The target was a chalcone isomerase domain-containing protein from an unclassified Glaciecola.

Target sequence: MSLNDAVSIPAFVEKDLSAARVVGQSRLTMFFFKIYDATLYAPLGQFDKNKPFALSLAYLRDFDGADIAERSVDEMQDLGYTNNEQLTRWLVQMEQAFPNIAKGDVLTGMVDEQQHTQFYFNGEATYKISDPLFTQAFFAIWLDDNTSQPKMLKQLLGQSK

Starting minibinder: MSKKRIIRKFFRQVRLLLQLAVEEYEDRPDDGDDGESIEEFFRQFRKQMRMLFREFLEELKKQ

Predicted starting complex, target first:
């Protein structure tokens, strides 16, 4: 079956990420529970962490936005991002960026040419963090070689099923 | 890294595991319980809790 790329790419991604294509998809499972389906988008389907890209998380369960922000900080710390003042500032910003999530909601982070992160909730832009160090630390959660989810990394990069 | 951060992270992970377990159990069909399925569900829950404790103690040991 041939997939229609225009149908499989959300309109806001196609609009705001030039020549967006899917790089890969993966499902996060924690403690054997399904959490969300992640999709990585990049221009022409070619991911480069120093260029624009987008990561969409389609949640399969309810979460408080504050809990997502706190967990993100824990993951950043595990990756070696341990500056407490910086983490405190990022936590506040993520709490503003992340609404409470209901099952079926989609949270997307989109990285622009300046390596700033624009968040979208169900396709609507919500909050922008204009901090390239945040972008590096936040997306390292999924895309760094030391991620806690190495199978997910390979699947998001289109390198395995 | 402080022991307080390690302990706080542990409690957040335990809270997440409990939340997920409750939601997963409540989403199970009400149409008659499969005893083996319940035993497997709680076997996995116990395994995950043991892994959390092991990782927590290892992190504390490094401090």
């Amino acid at each position: 079956m041939s997939l229609n790329d225009a149908v499989s790419i959300p309109a806001f991604v196609e609009k705001d990420l030039s020549a967006a294509r899917v790089v890969g998809q993966s499902r996060l499972t924690m403690f054997f529970f399904k959490i969300y389906d992640a999709t990585l988008y990049a221009p022409l389907g070619q991911f480069d962490k120093n260029k624009p890209f987008a990561l969409s998380l389609a949640y399969l369960r309810d979460f408080d936005g504050a809990d997502i922000a706190e967990r993100s900080v824990d993951e950043m710390q595990d990756l070696g991002y341990t500056n407490n003042e910086q983490l405190t500032r990022w936590l506040v910003q993520m709490e503003q960026a992340f609404p409470n999530i209901a099952k079926g909601d989609v949270l997307t982070g989109m990285v622009d040419e300046q390596q700033h992160t624009q968040f979208y909730f169900n396709g609507e832009a919500t909050y922008k963090i204009s901090d390239p160090l945040f972008t590096q630390a936040f997306f390292a959660i999924w895309l760094d070689d030391n991620t806690s989810q190495p199978k997910m990394l390979k699947q998001l990069l289109g390198q395995s099923k | 890294m402080s022991k307080k951060r390690i302990i706080r992270k542990f409690f957040r992970q335990v809270r997440l595991l409990l939340q997920l377990a409750v939601e997963e159990y409540e989403d199970r069909p009400d149409d008659g319980d499969d005893g083996e399925s319940i035993e497997e569900f709680f076997r996995q829950f116990r395994k995950q809790m043991r892994m959390l404790f092991r990782e927590f103690l290892e992190e504390l040991k490094k401090q």

Every structure here was predicted, and every effect rests on a computed assessment of the interface rather than a measurement.

Our first candidate, E23Q+Q48E, came out ahead in the prediction. On the binder's first helix, Glu23 had formed a salt bridge with target Arg61; Gln23 instead lay against target Asp62 and hydrogen-bonded to its backbone. A neutral amide may sit more comfortably beside that acid. On the second helix, Glu48 rested on target Phe31 and Phe32, as the glutamine had. Neither swap could be credited alone, and both were carried forward.

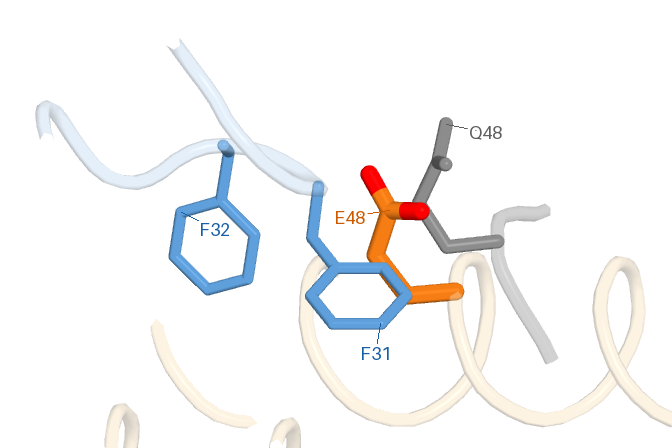
Q48E beside target Phe31 and Phe32, with the old side chain in gray, the new one in orange and the target's residues in blue. In every panel, a dashed line is a polar contact in that particular model; a bond that most other predictions lack is treated as absent in the text.

Next came Q13M+L18I+F41L, which was predicted to improve binding. In the first helix, Gln13 had only grazed target Phe31, whereas Met13 packed against it, a natural pairing of a flexible nonpolar chain with an aromatic ring. Binder position 18 made no lasting contact either way, and Leu41, in the second helix, kept the contacts with target Phe32 and Phe33. All three swaps stayed.

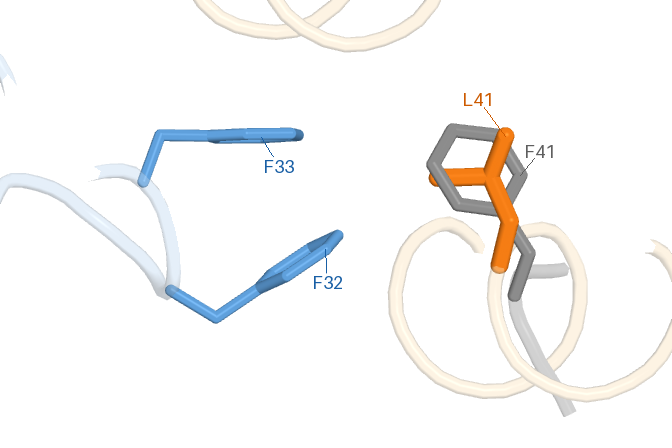
F41L with target Phe32 and Phe33.

L16V+L20E+E48D fell far behind the best design so far in the prediction. The binder could not be placed reliably, so there were no new contacts to read. Before, its Leu16 had touched target Met30, Phe31, Phe63 and Arg71, and its Leu20 target Phe31, Phe33, Ile35, Arg61 and Phe63. Shortening one leucine and charging the other plausibly undermined this largely hydrophobic cluster, though the shorter binder Asp48 may have contributed.

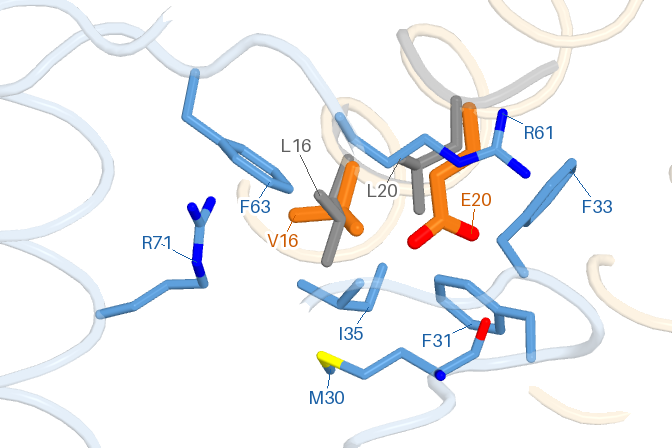
L20E and L16V, laid onto the earlier design's pose, near target Met30, Phe31, Phe33, Ile35 and Phe63.

The combination R8K+R12N+A21T+Q44K was computed to be favorable. Binder Arg12 had formed salt bridges with target Glu70 and Asp74. Now Asn12 hydrogen-bonded to that aspartate, and Lys8, a helical turn away, made a salt bridge to it where Arg8 had held no regular contact. Binder position 21 still only brushed target Phe33, and position 44 still leaned on target Phe32. The new polar arrangement may have suited the target's acidic helix better, and the whole set was kept.

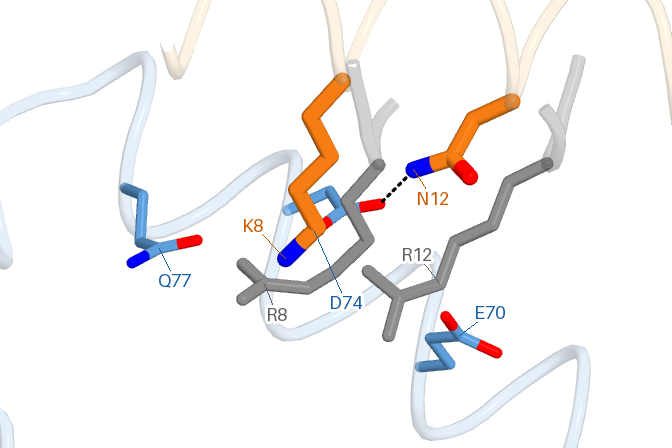
R12N and R8K facing target Glu70, Asp74 and Gln77.

The single swap D30R made essentially no difference in silico. Neither side chain at this position, late in the binder's first helix, engaged the target, which probably explains why reversing the charge mattered so little. Binder Arg5 lost its hydrogen bond to target Gln77 at no evident cost. Asp30 remained in the design.

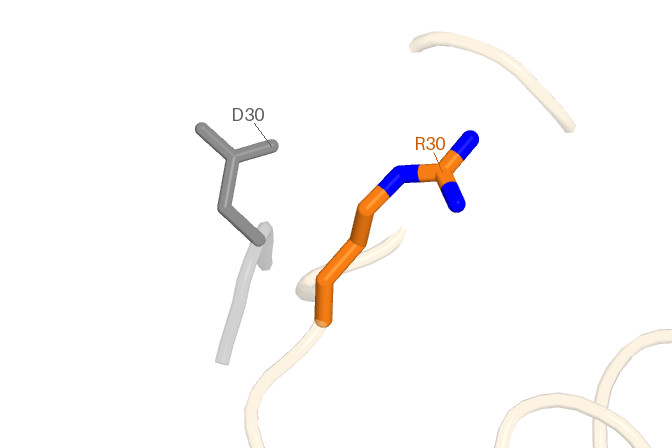
D30R, with no target residue close enough to be drawn.

With M13N+D34S+E48Q, the design underperformed in silico. Binder Met13 had by now been touching target Met30 as well as Phe31, but Asn13 reached only the ring. Binder Gln48 gained a hydrogen bond to the backbone of target Phe31, yet Leu41 and Lys44 on the same helix both let go of target Phe32. Position 34, in the binder's loop, stayed out of contact. The lost packing may have outweighed the new bond.

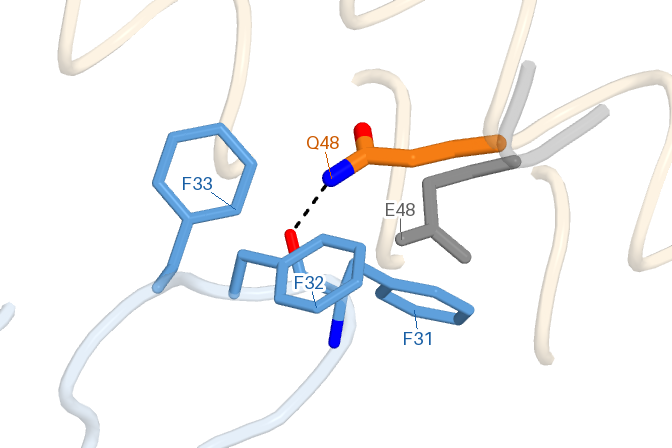
E48Q alongside target Phe31, Phe32 and Phe33.

R15I+L16F+L17K+L20A was predicted to impair binding severely, and no trustworthy arrangement of the complex emerged. Consider what it replaced: the arginine paired with target Asp67 and Glu70, and three leucines that all touched target Phe31. Added bulk, a charge and a likely cavity arrived together on the binder's hydrophobic face, so no one swap could be blamed.

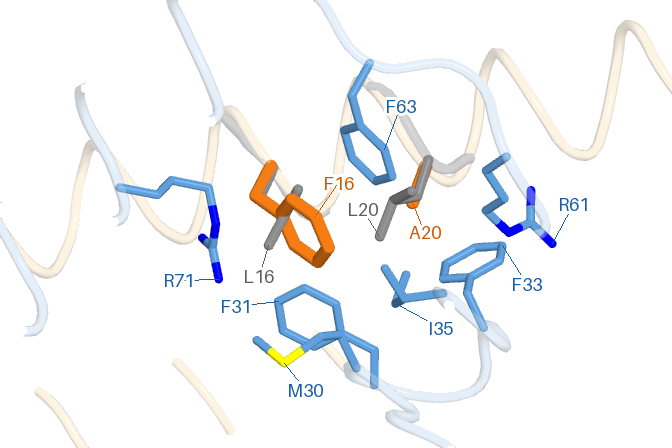
L20A and L16F, superimposed on the earlier design's pose, with target Phe31, Phe33, Ile35, Phe63 and Arg71.

The candidate M13S+L20Y+L52A was computed to be strongly unfavorable. Binder Tyr20 retained the leucine's partners and added a backbone hydrogen bond to target Arg61. But Ser13 hardly reached target Phe31, and both Ala52 and the unchanged Leu16 lost touch with it. Uncovering that ring was a likely cost, along with lost polar links to target Glu70 and Gln77.

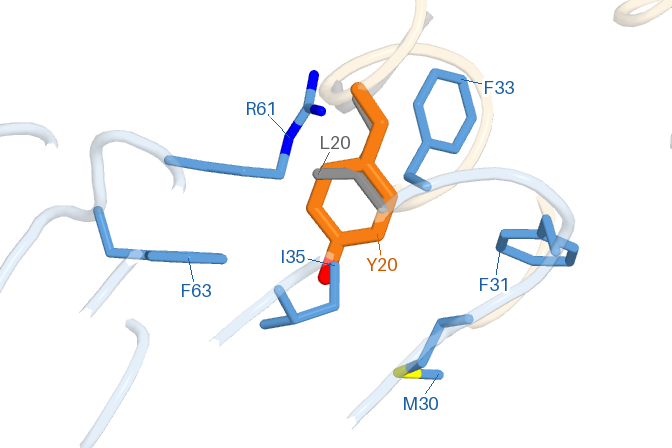
L20Y among target Phe31, Phe33, Ile35, Arg61 and Phe63.

L20E+F45E+E48A came out behind in the prediction. Binder Glu20 found a salt bridge with target Arg61 but gave up the leucine's contacts with target Phe31 and Ile35. In the second helix, Ala48 no longer reached target Phe32, while position 45 remained at its fringe. Apparently, one new charge pair could not make up for the nonpolar packing lost across these swaps.

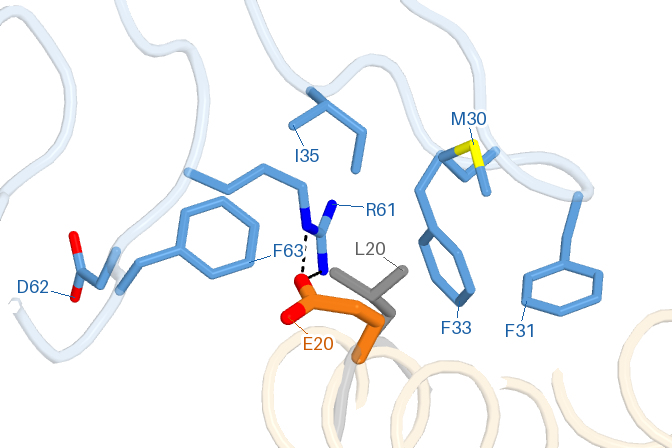
L20E with target Phe31, Phe33, Ile35, Arg61 and Phe63.

Then Q23L, on its own, was predicted to impair binding. Binder Gln23 had hydrogen-bonded to the backbone of target Asp62. Leucine's side chain cannot do that, and it only skimmed target Arg61 and Asp62. Here the effect belonged to one swap, suggesting that this stretch of target loop preferred a polar partner.

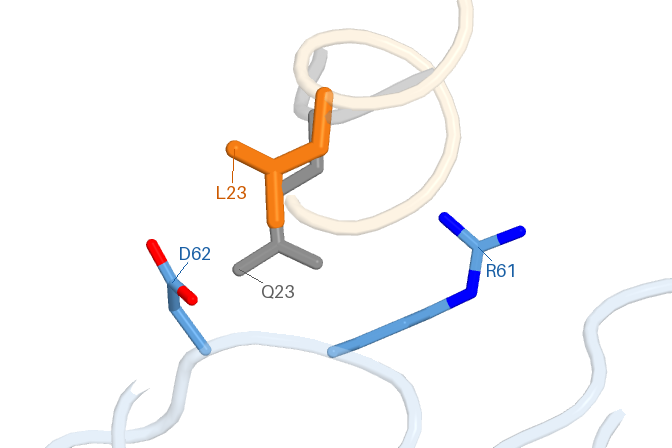
Q23L next to target Arg61 and Asp62.

The pair R5K+L41F underperformed the best design so far in silico. Near the start of the first helix, Arg5 had packed against target Gln77, hydrogen-bonded to it and paired with target Asp78. Lys5 kept only the salt bridge, perhaps because an amine cannot span as many partners as arginine's broad guanidinium group. Binder Phe41 touched target Phe32 as leucine had, but could still have shared responsibility.

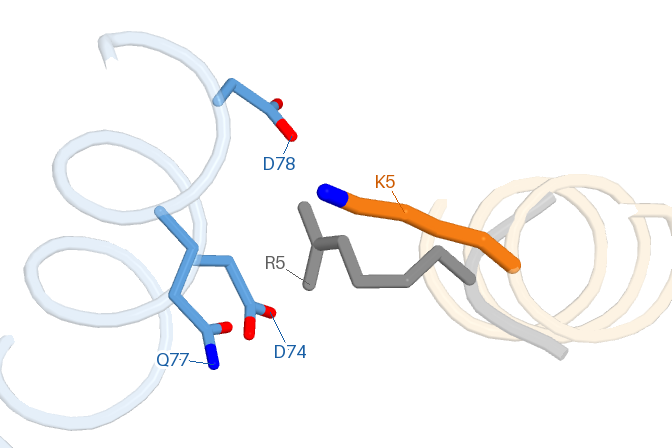
R5K opposite target Asp74, Gln77 and Asp78.

For M1I+L16Q+L41D, the computed effect was very unfavorable. Binder Gln16 lay against target Met30 and Arg71 instead of Phe31, and Asp41 lost the leucine's contact with target Phe32. The binder's first residue had scarcely been involved. Most likely, the polar replacements were poor partners for two aromatic rings that leucines had covered.

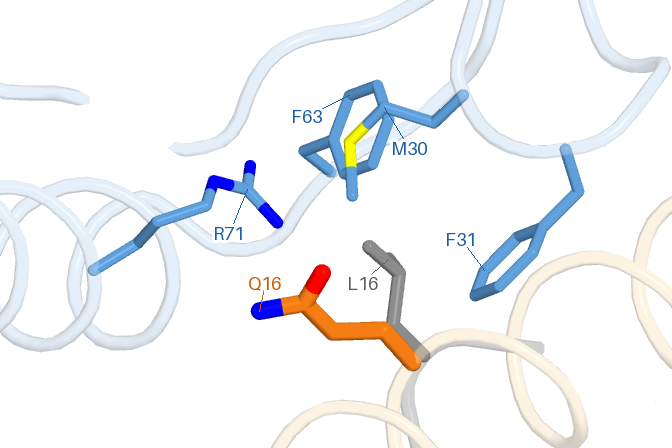
L16Q near target Met30, Phe31, Phe63 and Arg71.

Q23Y+D27E landed far behind in the prediction. Yet binder Tyr23 still hydrogen-bonded to the backbone of target Asp62, and it packed against that residue and target Arg61. Binder position 27 had no stable contact before or after. The bond from binder Arg5 to target Gln77 disappeared, but that had been harmless with D30R. Tyrosine may have been too bulky; the contacts did not explain so large a drop.

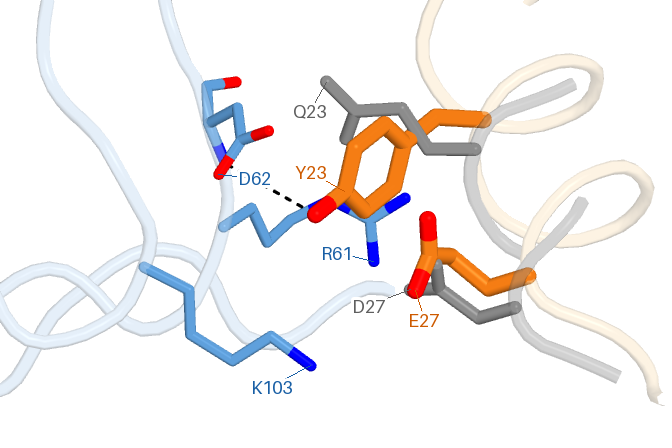
Q23Y and D27E with target Arg61, Asp62 and Lys103.

On the second helix, L41M+E48I was computed to be unfavorable. Met41 lost contact with the target, Ile48 held target Phe31 but not Phe32, and binder Lys44 moved from target Phe32 to Phe33. So three side chains left the same ring. Hydrophobic character alone seemed insufficient here, and shape and reach probably mattered too.

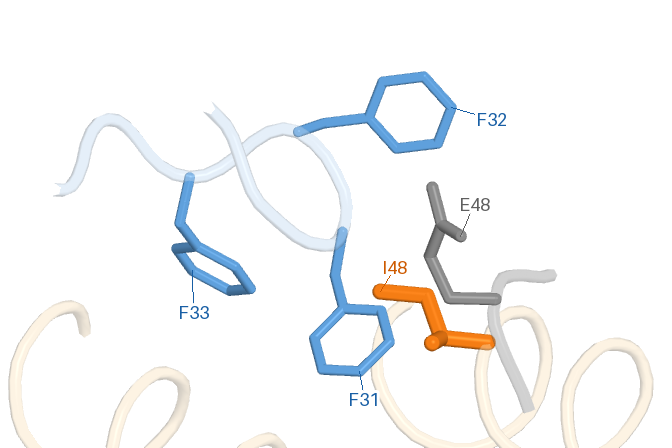
E48I beside target Phe31, Phe32 and Phe33.

N12S+M13Q+R15K+D27E came out about level in the prediction. Binder Ser12 lost the hydrogen bond to target Asp74, Gln13 made only glancing contact with target Phe31, and Lys15 paired with target Asp67 but no longer Glu70. Binder Glu27 just approached target Arg61 and Lys103. Extra packing by binder Leu20, Gln23 and Leu41 may have offset the losses. These swaps were not adopted.

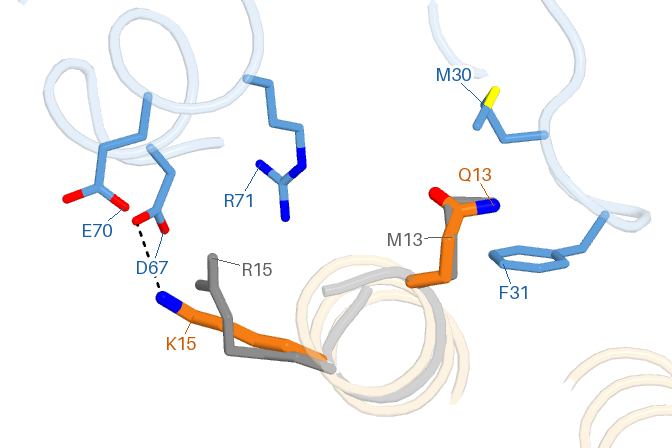
R15K and M13Q with target Met30, Phe31, Asp67 and Glu70.

The candidate R15L+L20Y+K44S underperformed by a wide margin in silico. Binder Leu15 forfeited both salt bridges, to target Asp67 and Glu70, and hydrogen bonds to target Asp74 and Gln77 vanished elsewhere. Binder Tyr20 again kept the leucine's partners and made a backbone hydrogen bond to target Arg61, while Ser44 still touched target Phe32. A looser hold on the acidic helix was one plausible cause, and tyrosine's bulk another, since both candidates carrying Tyr20 fared very poorly.

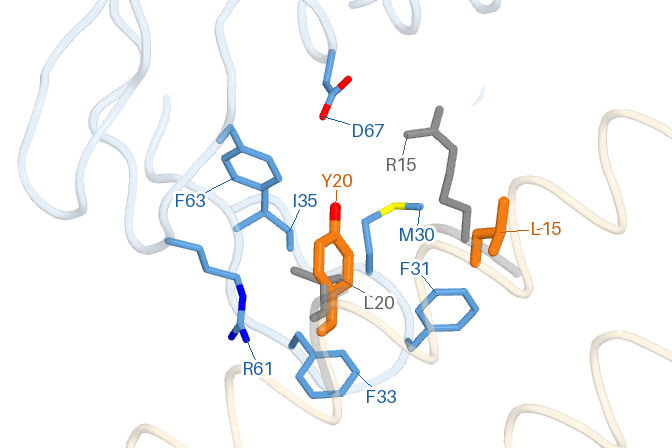
L20Y and R15L near target Phe31, Phe33, Ile35, Arg61, Phe63 and Asp67.

P29K outperformed the best design so far in silico and was kept. Neither proline nor lysine made a lasting contact with the target, so the effect was presumably indirect. Proline lacks the backbone amide hydrogen that a helix uses, and replacing it may have let the end of the first helix settle. In keeping with that idea, binder Leu20 gained packing against target Arg61, and Gln23 against target Asp62.

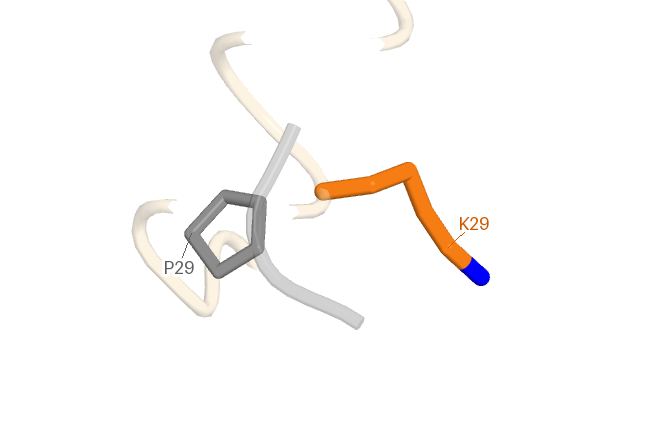
P29K, with no target residue near enough to be shown.

That candidate was the overall best, far ahead of the start in the prediction and with a confidently modelled interface. It carried R8K+R12N+Q13M+L18I+A21T+E23Q+P29K+F41L+Q44K+Q48E.

Final minibinder: MSKKRIIKKFFNMVRLLIQLTVQEYEDRKDDGDDGESIEELFRKFRKEMRMLFREFLEELKKQ

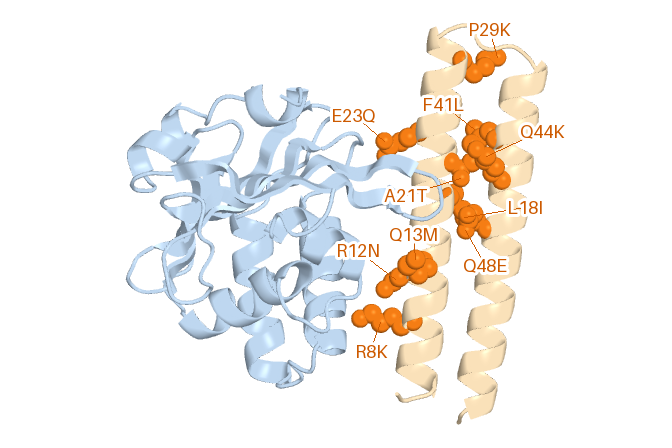
The whole final complex, with the target in pale blue, the binder in pale orange and the side chains that differ from the start as orange spheres.

So what did this target want from a binder? The predictions favored well-fitted, mostly aliphatic cover for its aromatic patch. Binder Leu20 sat against target Phe33, Ile35 and Phe63, while Met13, Leu16, Leu17 and Leu52 gathered around target Phe31. Binder Leu41, with the long side chains of Lys44 and Glu48, covered target Phe32. Every candidate that replaced Leu16, Leu20 or Leu41 fell behind, although always with other swaps present. Position 13 was more forgiving, tolerating glutamine in one combination.

Around that patch, the predictions favored positive side chains facing the target's acidic helix: binder Arg5 and Lys9 toward the stretch from target Asp74 to Asp78, and Arg15 toward target Asp67 and Glu70. Farther along, they favored a modestly sized amide, binder Gln23, against the backbone of target Asp62, and lysine over proline at binder position 29. The best design also paired its Glu24 and Asp27 with target Arg61 and Lys103, respectively. The things to avoid, by these predictions, were combinations that put small, polar or bulky aromatic residues in place of the central leucines, uncovered target Phe31 or Phe32, or removed the charge at binder position 15, as well as leucine or tyrosine at binder position 23.